# An antibody Fv against the archaeal protein Alba: a design review

The target is the DNA/RNA-binding protein Alba from a Thermoprotei archaeon.

Target sequence: MSAAIVRVGKKPVSRYINLCLVFFHSGYDVVRIRARGSRIPKAIEIAERVRKYFMRNVLIEKVEIGSDMITMHGGIPRRISTIIITLRRGE

Starting design, an antibody Fv with a heavy and a light chain, each numbered sequentially: VH: QVQLVQSGAEVKKPGSSVKVSCRASGGTADLYMISWVRQAPGQGLEWMGGIFIDFGSAHYAQKFQGRVTITADASTSTAYMELSSLRSEDTAVYYCARSDYYVSPYRPQVNDFFQYWGQGTLVTVSS VL: AIRMTQSPSSVSASVGDRVTITCRASQSISSRLAWYQQKPGKAPKLLIYSASSLQSGVPSRFSGSGSGTDFTLTISSLQPEDFATYYCQQYSKMSFTFGPGTKVDIK

Backbone model:
């Protein structure tokens, strides 16, 4: 029902952690962290820090990996890795 | 000082769509949400959804899911609300409103109340 | 969604009167309740957050109390500028919802 999307960009990890905390404290049960390519390790760090250090009642419900095809500025299409980490608040 | 400035009043025909803008300026919070709240003539306040401008993370009231799209341009600190398939009951004043978050890892706070409001944008839907 | 109700829907009062407005949530919202004042043609103005915390710049004649499902806004001595409509709003769970409003009119 209540799910929030966090798309990982260039901001420091702490900014994304704070956004996750706001979503959970605003009554979301689920936060989905999405990242592509070089930002995948950052998504993992965000999820782990939220779970381990800030919200002990949050679970990693699933991790979905995959790829997308992208074309930059009319260039040759190429694959980019993707991740979606689903965090669920427990009791 | 936080200011929210909205685009001007609009008159629309049924079946069309409207896009209202809200430019945010000022303030010291680096995490804030812009919400859209509407008020039909003589009626109460109705939260439609909101967005964290710097992150592009939008969320919607269930009633408006599918008809409203909330977007942002972080480079101009501007949020947009687009309402589609307009009907006469969509005639209302549309406000943007801002919530500032002062999140500490040790004392998280829930600040989903609206400290700052735009001037409102009247949208009239008539045939 | 959490339904919010307010009582009374309107009240007629005189300057100097004590006015009490109640707000009820359909389920517990802890203390995650805000109060707003709105005058005709104007945007709402935040008065109280966290059920009882007074927003900066709001006169001390305004106070809030309550927790769980039942909340009260009190104006200890009504002033001419206080004739307005008052709304409560819960922020415990998405979608955030407002009460239907209480209009405070001149007697």
């Amino acid at each position: 029902m209540s799910a929030a999307i966090v798309r990982v960009g260039k901001k420091p990890v702490s900014r994304y952690i704070n956004l996750c905390l706001v979503f959970f404290h605003s009554g979301y049960d689920v936060v989905r962290i999405r990242a592509r390519g070089s930002r995948i390790p950052k998504a993992i760090e965000i999820a782990e820090r939220v779970r381990k250090y800030f919200m002990r009642n949050v679970l990693i419900e699933k991790v979905e990996i995959g790829s997308d095809m992208i074309t930059m500025h009319g260039g040759i299409p190429r694959r980019i890795s993707t991740i979606i980490i689903t965090l669920r608040r427990g009791e | 000082q936080v200011q929210l400035v909205q685009s001007g009043a609009e008159v629309k025909k049924p079946g069309s769509s409207v896009k209202v803008s809200c430019r945010a300026s000022g303030g010291t919070a680096d995490l804030y949400m812009i919400s859209w709240v509407r008020q039909a003539p003589g009626q109460g306040l109705e939260w439609m959804g909101g967005i964290f401008i710097d992150f592009g993370s939008a969320h919607y009231a269930q009633k408006f899911q599918g008809r409203v799209t909330i977007t942002a341009d972080a480079s101009t600190s501007t949020a947009y609300m687009e309402l589609s398939s307009l009907r006469s009951e969509d005639t209302a004043v549309y406000y943007c409103a801002r919530s500032d978050y002062y999140v500490s890892p040790y004392r998280p706070q829930v600040n989903d109340f609206f400290q700052y409001w735009g001037q409102g944008t009247l949208v009239t839907v008539s045939s | 969604a959490i339904r919010m109700t307010q009582s009374p829907s309107s009240v007629s009062a005189s300057v100097g009167d004590r006015v009490t407005i109640t707000c009820r949530a359909s389920q517990s919202i802890s203390s995650r309740l805000a109060w707003y004042q709105q005058k005709p043609g104007k945007a709402p103005k935040l008065l109280i957050y966290s059920a009882s915390s007074l927003q900066s710049g709001v006169p001390s004649r305004f106070s809030g109390s309550g927790s769980g499902t039942d909340f009260t806004l009190t104006i200890s001595s009504l002033q001419p500028e206080d004739f307005a409509t008052y709304y409560c709003q819960q922020y415990s769970k998405m979608s955030f919802t407002f009460g239907p409003g209480t209009k405070v009119d001149i007697k």

Nothing here has been measured: the structures are computed, and so are the changes in binding, which come from a model that scores predicted interfaces.

## Heavy chain: the CDR-H3 tyrosine and the CDR-H1 aspartate

The outcome of heavy tyrosine 101 to isoleucine, in CDR-H3, for engagement of the target is a predicted loss. In the baseline, which is still the starting design, Tyr101 lies against target Val22, a helix residue. Ile101 keeps that contact, but heavy Leu31 in CDR-H1 lets go of target Leu19. Isoleucine is smaller and lacks the aromatic ring, so it probably covers less of the nonpolar surface around Val22. The baseline keeps Tyr101.

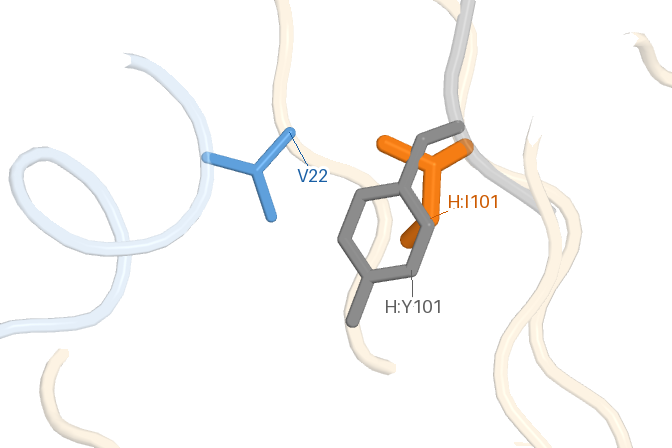
Close-up of heavy tyrosine 101 to isoleucine, with the old side chain in gray, the new one in orange and target Val22 in blue. In every panel, a dashed line is a polar contact in that particular model; the text follows the consensus of the predictions, so the two can differ.

Were the binder to take on heavy aspartate 30 to alanine, in CDR-H1, the predicted result would be essentially no change in binding. Asp30 reaches target Arg15 through its backbone, which donates or accepts nothing through the side chain. Ala30 makes the same backbone hydrogen bond. The acidic group has no listed contact of its own, which likely explains why its removal matters so little. The edit is not carried forward.

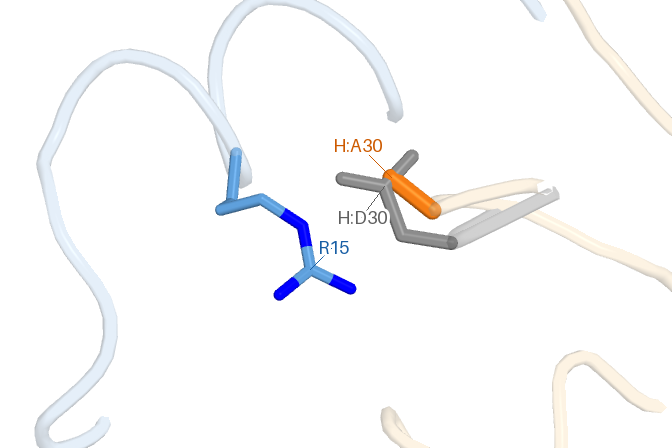
Close-up of heavy aspartate 30 to alanine, with target Arg15 drawn.

## Light chain CDR-L3 and heavy chain CDR-H2

Entry: light serine 92 to isoleucine, in CDR-L3, binder against the target, a predicted improvement on the baseline. Ser92 sits only loosely near target Ser26 and Gly27, and Ile92 is no closer, keeping just a light touch on Ser26. The visible gains are next door. The side chain of light Arg32 now hydrogen-bonds to the backbone of Ser26 and rests against that residue, and light Lys93 pairs with it backbone to backbone. On the other side of the ledger, heavy Ser57 loses its contacts with target Ile5 and Phe23, and heavy His59 no longer lies against target Tyr28. The new side chain's own contacts do not explain the gain; it may act through its neighbors. Ile92 joins the baseline.

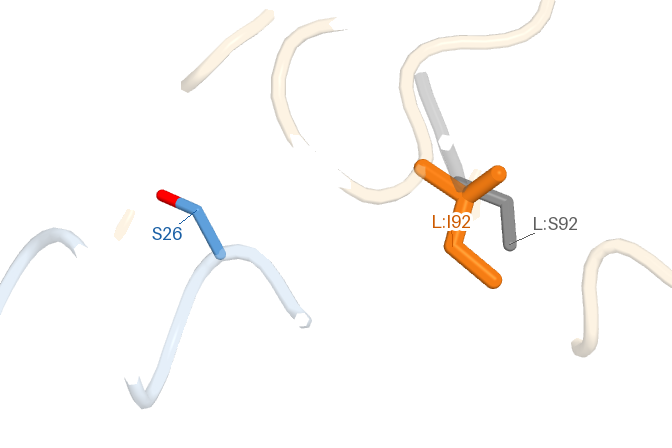
Close-up of light serine 92 to isoleucine, with the old binder laid onto the new pose and target Ser26 drawn.

When you put heavy phenylalanine 52 to isoleucine, in CDR-H2, into the binder, predicted affinity for the target holds about level. Phe52 spreads across target Leu19, Val22 and Phe23, while Ile52 keeps only Phe23. Losing two of three nonpolar neighbors might be expected to cost something, and the contacts do not say why it doesn't. Isoleucine does at least keep the position nonpolar. Phe52 stays in the baseline.

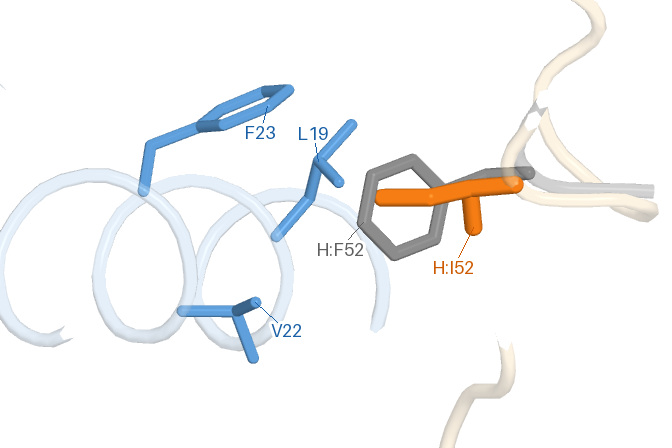
Close-up of heavy phenylalanine 52 to isoleucine, with target Leu19, Val22 and Phe23 drawn.

## The middle of CDR-H3 and its light-chain neighbor

Carrying heavy proline 108 to valine, in CDR-H3, the binder is predicted to bind better than the baseline. Pro108 touches target Leu21 and His25. Val108 holds both and adds Val22, giving it a place among three helix residues. Valine is nonpolar, as are Leu21 and Val22, so the extra contact is a plausible source of the gain. Val108 is carried forward together with light Ile92.

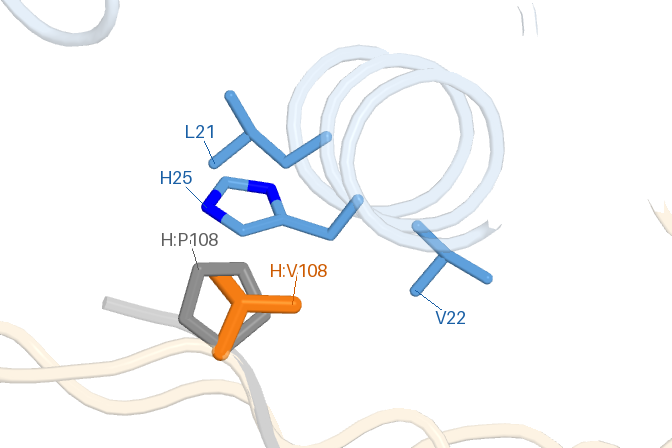
Close-up of heavy proline 108 to valine, with target Leu21, Val22 and His25 drawn.

It is light lysine 93 to glycine, in CDR-L3, that is being evaluated, and the resulting binder is predicted to be about as tight as the baseline. Lys93 looks busy: its backbone bonds to target Ser26 and Tyr28, and its side chain rests near Gly27 and forms a salt bridge with Asp29. Gly93 retains only the backbone pairing with Ser26. The salt bridge therefore seems to be worth little here, perhaps because the pairing with Ser26 needs no side chain. Lys93 stays.

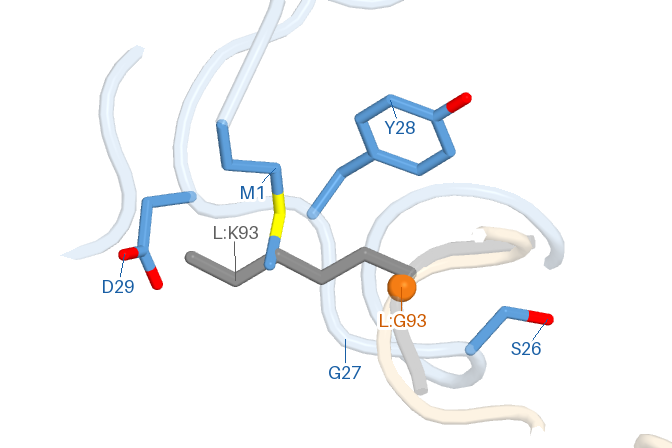
Close-up of light lysine 93 to glycine, with target Met1, Ser26, Gly27, Tyr28 and Asp29 drawn.

## The polar edge of CDR-H2

The predicted outcome of heavy alanine 58 to threonine, in CDR-H2, for engagement of the target is no real change. Neither Ala58 nor Thr58 makes a lasting contact with the target. Around them, heavy His59 gains a hydrogen bond to target Tyr28 while heavy Phe52 loses its hold on Val22. A side chain that doesn't meet the target has little direct way to alter binding, which fits the level result. The baseline is unchanged.

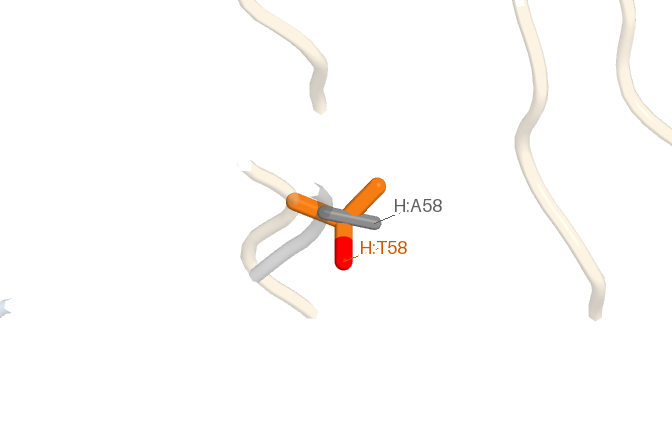
Close-up of heavy alanine 58 to threonine, where no target residue is close enough to be drawn.

Were the binder to take on heavy serine 57 to asparagine, also in CDR-H2, binding would be predicted to stay about the same. Ser57 hydrogen-bonds to target Arg7, a strand residue. Asn57 gives up that partner, and its side chain bonds to the backbone of Ile5 instead. One small polar group replaces another, and one hydrogen bond replaces another, so the two versions probably come out even. Ser57 remains.

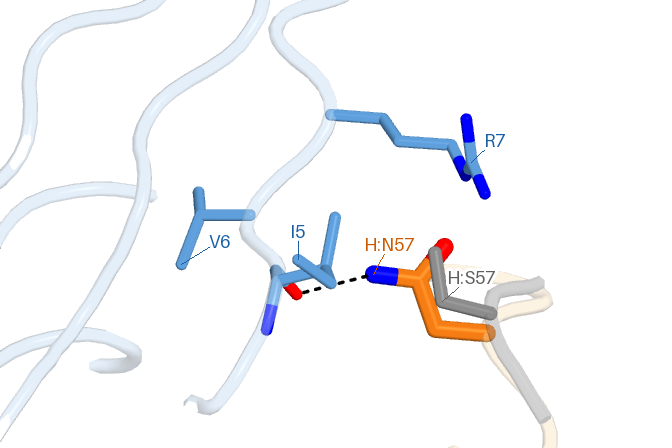
Close-up of heavy serine 57 to asparagine, with target Ile5, Val6 and Arg7 drawn.

## The acidic end of CDR-H3

Entry: heavy aspartate 112 to arginine, in CDR-H3, binder against the target, predicted to be a large regression from the baseline. Asp112 hydrogen-bonds to target Ser26. Arg112 keeps that bond, adds one from its side chain to the backbone of His25, and lies against Ser26 as well. Heavy Leu31 and His59 also pick up contacts, with Val22 and Tyr28, but light Arg32 loses all of its own with His25 and Ser26. Gained contacts plainly don't rescue this variant. The likeliest culprit is the charge, which flips from negative to positive. Asp112 stays in the baseline.

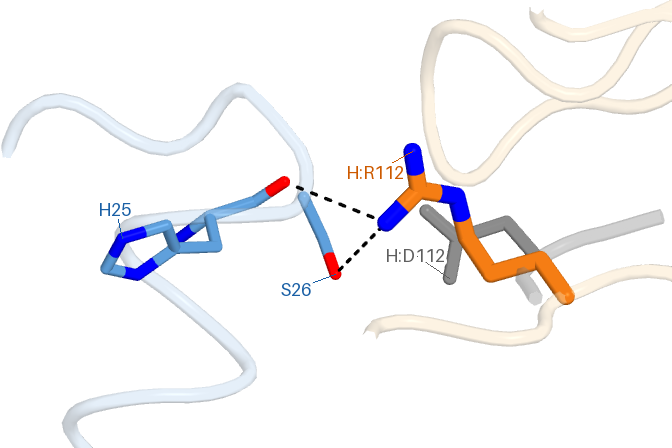
Close-up of heavy aspartate 112 to arginine, with target His25 and Ser26 drawn.

When you put heavy aspartate 112 to asparagine into the binder, predicted affinity for the target falls. Asn112 is nearly the same size as Asp112 and keeps the hydrogen bond to Ser26, but it is neutral. Nearby, heavy Val110 gains contact with Ser26, heavy Val108 loses Val22, and the salt bridge between light Lys93 and target Asp29 disappears. With size and hydrogen bond both preserved, the missing negative charge is the natural suspect. The baseline still carries Asp112.

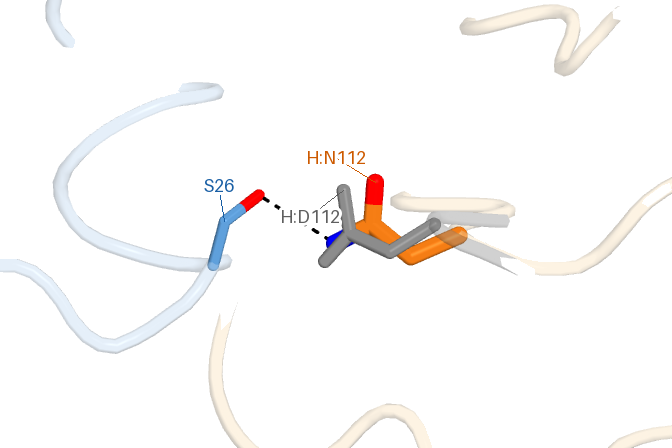
Close-up of heavy aspartate 112 to asparagine, with target Ser26 drawn.

## The CDR-L3 flank and the CDR-H3 valines

Carrying light serine 95 to tyrosine, in CDR-L3, the binder is predicted to bind much like the baseline. Ser95 has no lasting contact with the target, and neither does the far larger Tyr95. The only listed shift is that light Lys93 comes to rest against target Tyr28. The added aromatic ring finds no partner, which probably accounts for the flat result. Ser95 stays.

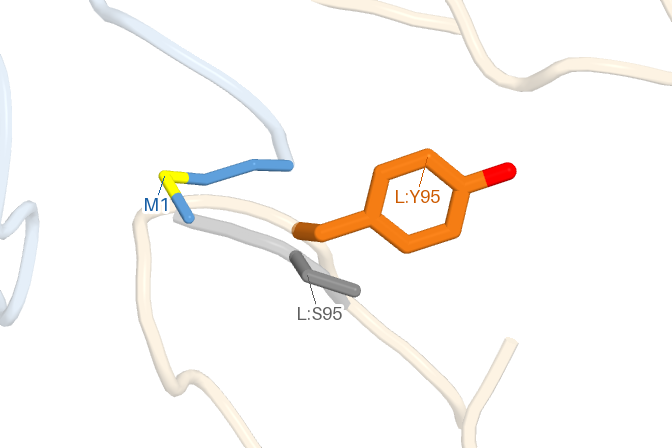
Close-up of light serine 95 to tyrosine, with target Met1 drawn.

It is heavy valine 110 to aspartate, in CDR-H3, that is being evaluated, and the resulting binder is predicted to be a much looser binder of the target than the baseline. Val110 sits against target Val22 and His25. Asp110 abandons Val22 and only hovers near His25 and Ser26. Light Arg32 also loses its packing against Ser26, while light Lys93 finds target Met1. A charged side chain is a poor match for nonpolar Val22, and that mismatch likely drives the loss. Val110 is retained.

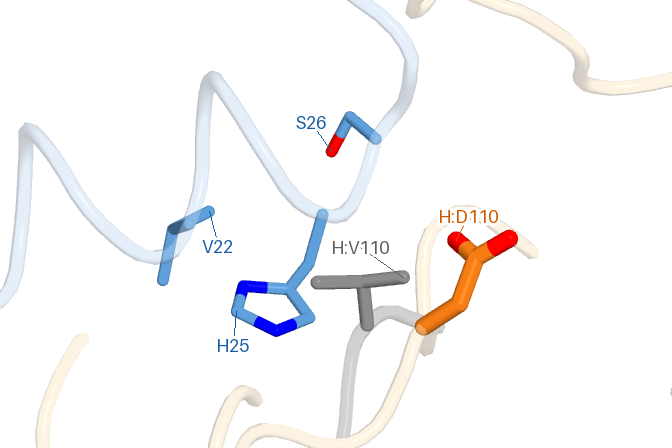
Close-up of heavy valine 110 to aspartate, with target Val22, His25 and Ser26 drawn.

The outcome of heavy valine 103 to glutamine, in CDR-H3, for engagement of the target is a large predicted loss. Val103 lies against target Asn18, and Gln103 does the same. The changes show up in its neighbors: heavy Val108 and Val110 both lose Val22, and light Arg32 loses its packing on Ser26, with only a new contact between heavy Leu31 and Val22 in return. Glutamine is longer and polar, and it may disturb the nonpolar cluster around it. Val103 remains in the baseline.

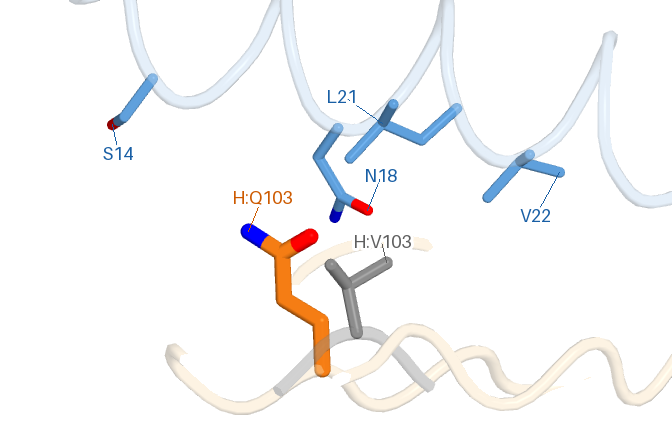
Close-up of heavy valine 103 to glutamine, with target Ser14, Asn18, Leu21 and Val22 drawn.

## Where the light chain meets CDR-H3

Were the binder to take on light methionine 94 to leucine, in CDR-L3, the predicted result would be a loss of binding. Met94 touches target Phe23, Ser26 and Tyr28, and Leu94 touches the same three. Elsewhere, heavy Val108 loses Val22, light Arg32 loses its packing on Ser26, and light Lys93 loses its salt bridge with Asp29. Both side chains are nonpolar, so the difference may lie in shape, but the contacts do not settle it. Met94 stays.

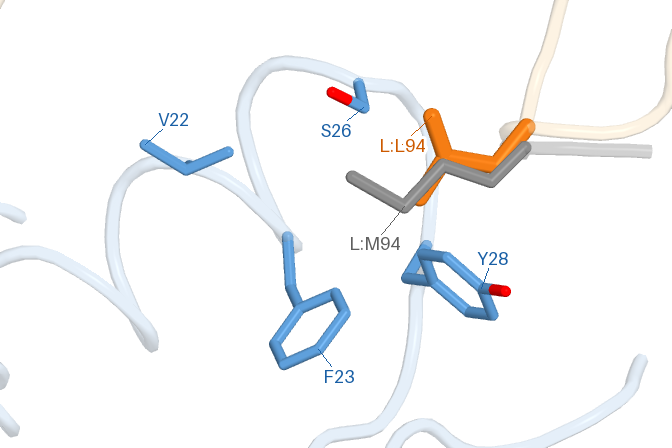
Close-up of light methionine 94 to leucine, with target Val22, Phe23, Ser26 and Tyr28 drawn.

Entry: heavy valine 108 to serine, in CDR-H3, binder against the target, a predicted regression from the baseline. Val108 rests among Leu21, Val22 and His25. Ser108 keeps only His25, to which it adds a hydrogen bond. Some neighbors gain contacts, including heavy Val103 with Leu21, but the salt bridge from light Lys93 to Asp29 goes. A small polar side chain probably cannot replace the nonpolar contact with Leu21 and Val22. Val108 holds its place.

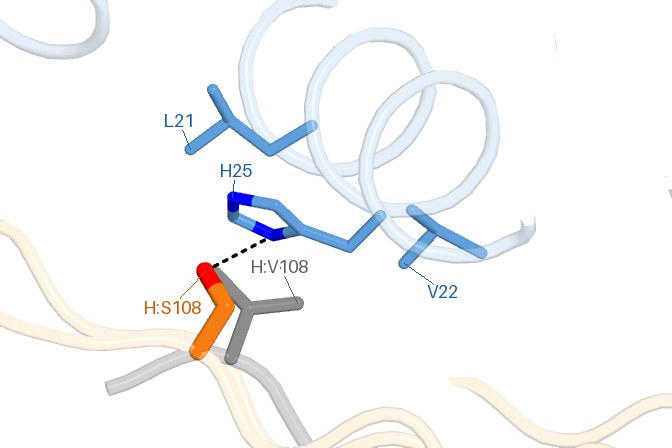
Close-up of heavy valine 108 to serine, with target Leu21, Val22 and His25 drawn.

When you put light arginine 32 to isoleucine, in CDR-L1, into the binder, predicted affinity for the target stays about where it is. The side chain of Arg32 hydrogen-bonds to the backbones of His25 and Ser26 and lies against Ser26. Ile32 has no lasting contact at all. So visible a set of interactions vanishes at almost no predicted cost, and the contacts offer no explanation. Arg32 stays in the baseline.

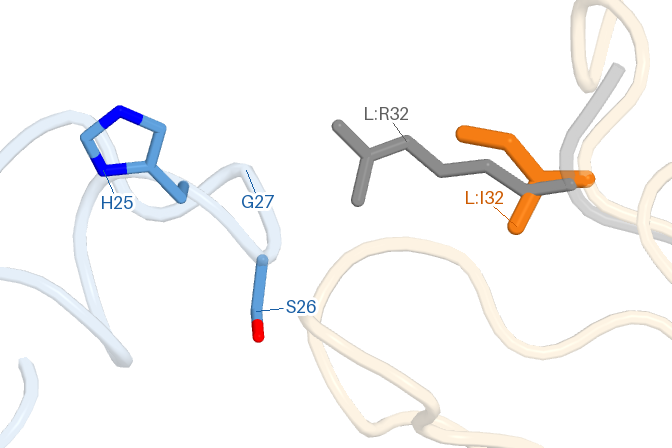
Close-up of light arginine 32 to isoleucine, with target His25, Ser26 and Gly27 drawn.

## Back to the heavy chain: CDR-H3 and CDR-H2

Carrying heavy valine 103 to asparagine, in CDR-H3, the binder is predicted to bind far worse than the baseline. Asn103 still lies against target Asn18 and even gains a hydrogen bond to it, while heavy Val108 loses Val22. The new bond does not compensate. As with glutamine here, a polar side chain replaces a nonpolar one, and that is the likely problem. Val103 stays.

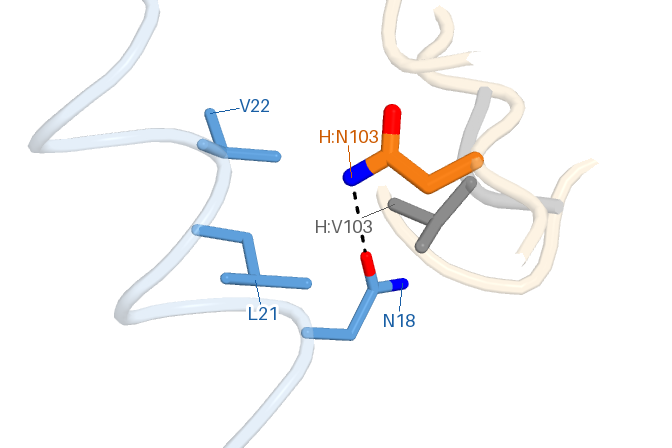
Close-up of heavy valine 103 to asparagine, with target Asn18, Leu21 and Val22 drawn.

It is heavy phenylalanine 52 to methionine, in CDR-H2, that is being evaluated, and the resulting binder is predicted to be about as tight as the baseline. Phe52 covers Leu19, Val22 and Phe23, whereas Met52 holds only Leu19. Isoleucine at this position keeps a different one of the three, Phe23, with the same level result. The position seems to accept a nonpolar side chain without needing the aromatic ring. Phe52 remains.

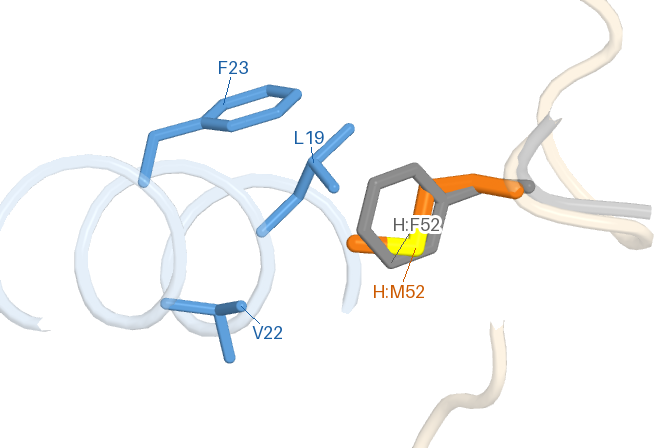
Close-up of heavy phenylalanine 52 to methionine, with target Leu19, Val22 and Phe23 drawn.

## The resulting design

The best design is the baseline with two edits, light serine 92 to isoleucine and heavy proline 108 to valine. It is predicted to bind far better than the starting design, and the model is confident of the interface.

Final design, heavy and light chains: VH: QVQLVQSGAEVKKPGSSVKVSCRASGGTADLYMISWVRQAPGQGLEWMGGIFIDFGSAHYAQKFQGRVTITADASTSTAYMELSSLRSEDTAVYYCARSDYYVSPYRVQVNDFFQYWGQGTLVTVSS VL: AIRMTQSPSSVSASVGDRVTITCRASQSISSRLAWYQQKPGKAPKLLIYSASSLQSGVPSRFSGSGSGTDFTLTISSLQPEDFATYYCQQYIKMSFTFGPGTKVDIK

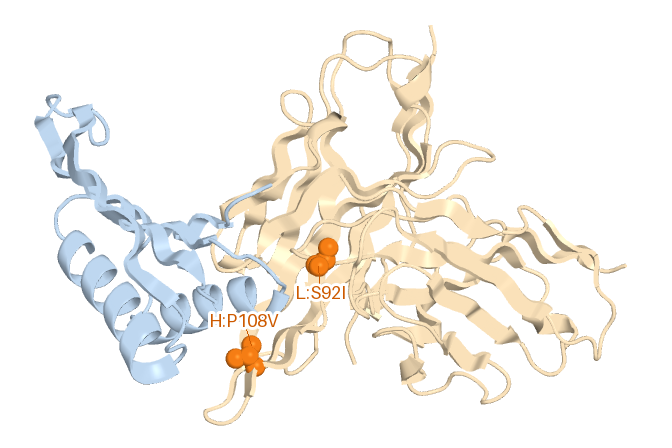
The whole final complex, with the target in pale blue, the binder in pale orange and the side chains that differ from the start as orange spheres.

## What this target wants from a binder

The predictions favor a nonpolar CDR-H3 set against the target helix around Asn18, Leu21, Val22 and His25. Heavy 103, 108 and 110 carry much of this. Valine is the best residue tried at each, and every polar or charged replacement is predicted to cost binding, heavily at 103 and 110. At 108, proline also trails valine. Heavy 101 favors tyrosine over isoleucine, though that is a single comparison.

Heavy 112 favors aspartate. Asparagine and arginine both keep the hydrogen bond to target Ser26 and still lose, arginine by more, so a negative charge looks valuable there and a positive one is best avoided.

On the light chain, the predictions favor isoleucine over serine at 92 and methionine over leucine at 94, for reasons the contacts leave open. Light 32, 93 and 95 tolerate the changes tried, as do heavy 30, 52, 57 and 58, so these are the places with room to adjust other properties. At heavy 52, only nonpolar replacements have been tried.

Heavy Asp54 and Phe55 hold target Lys11, Arg15, Tyr16 and Leu19 in both the starting and final designs, but neither has been varied, so their importance remains a guess. The broader lesson is that a contact is not a contribution: Arg32 can lose all of its contacts at little predicted cost, while Asn103 gains a hydrogen bond and fares far worse.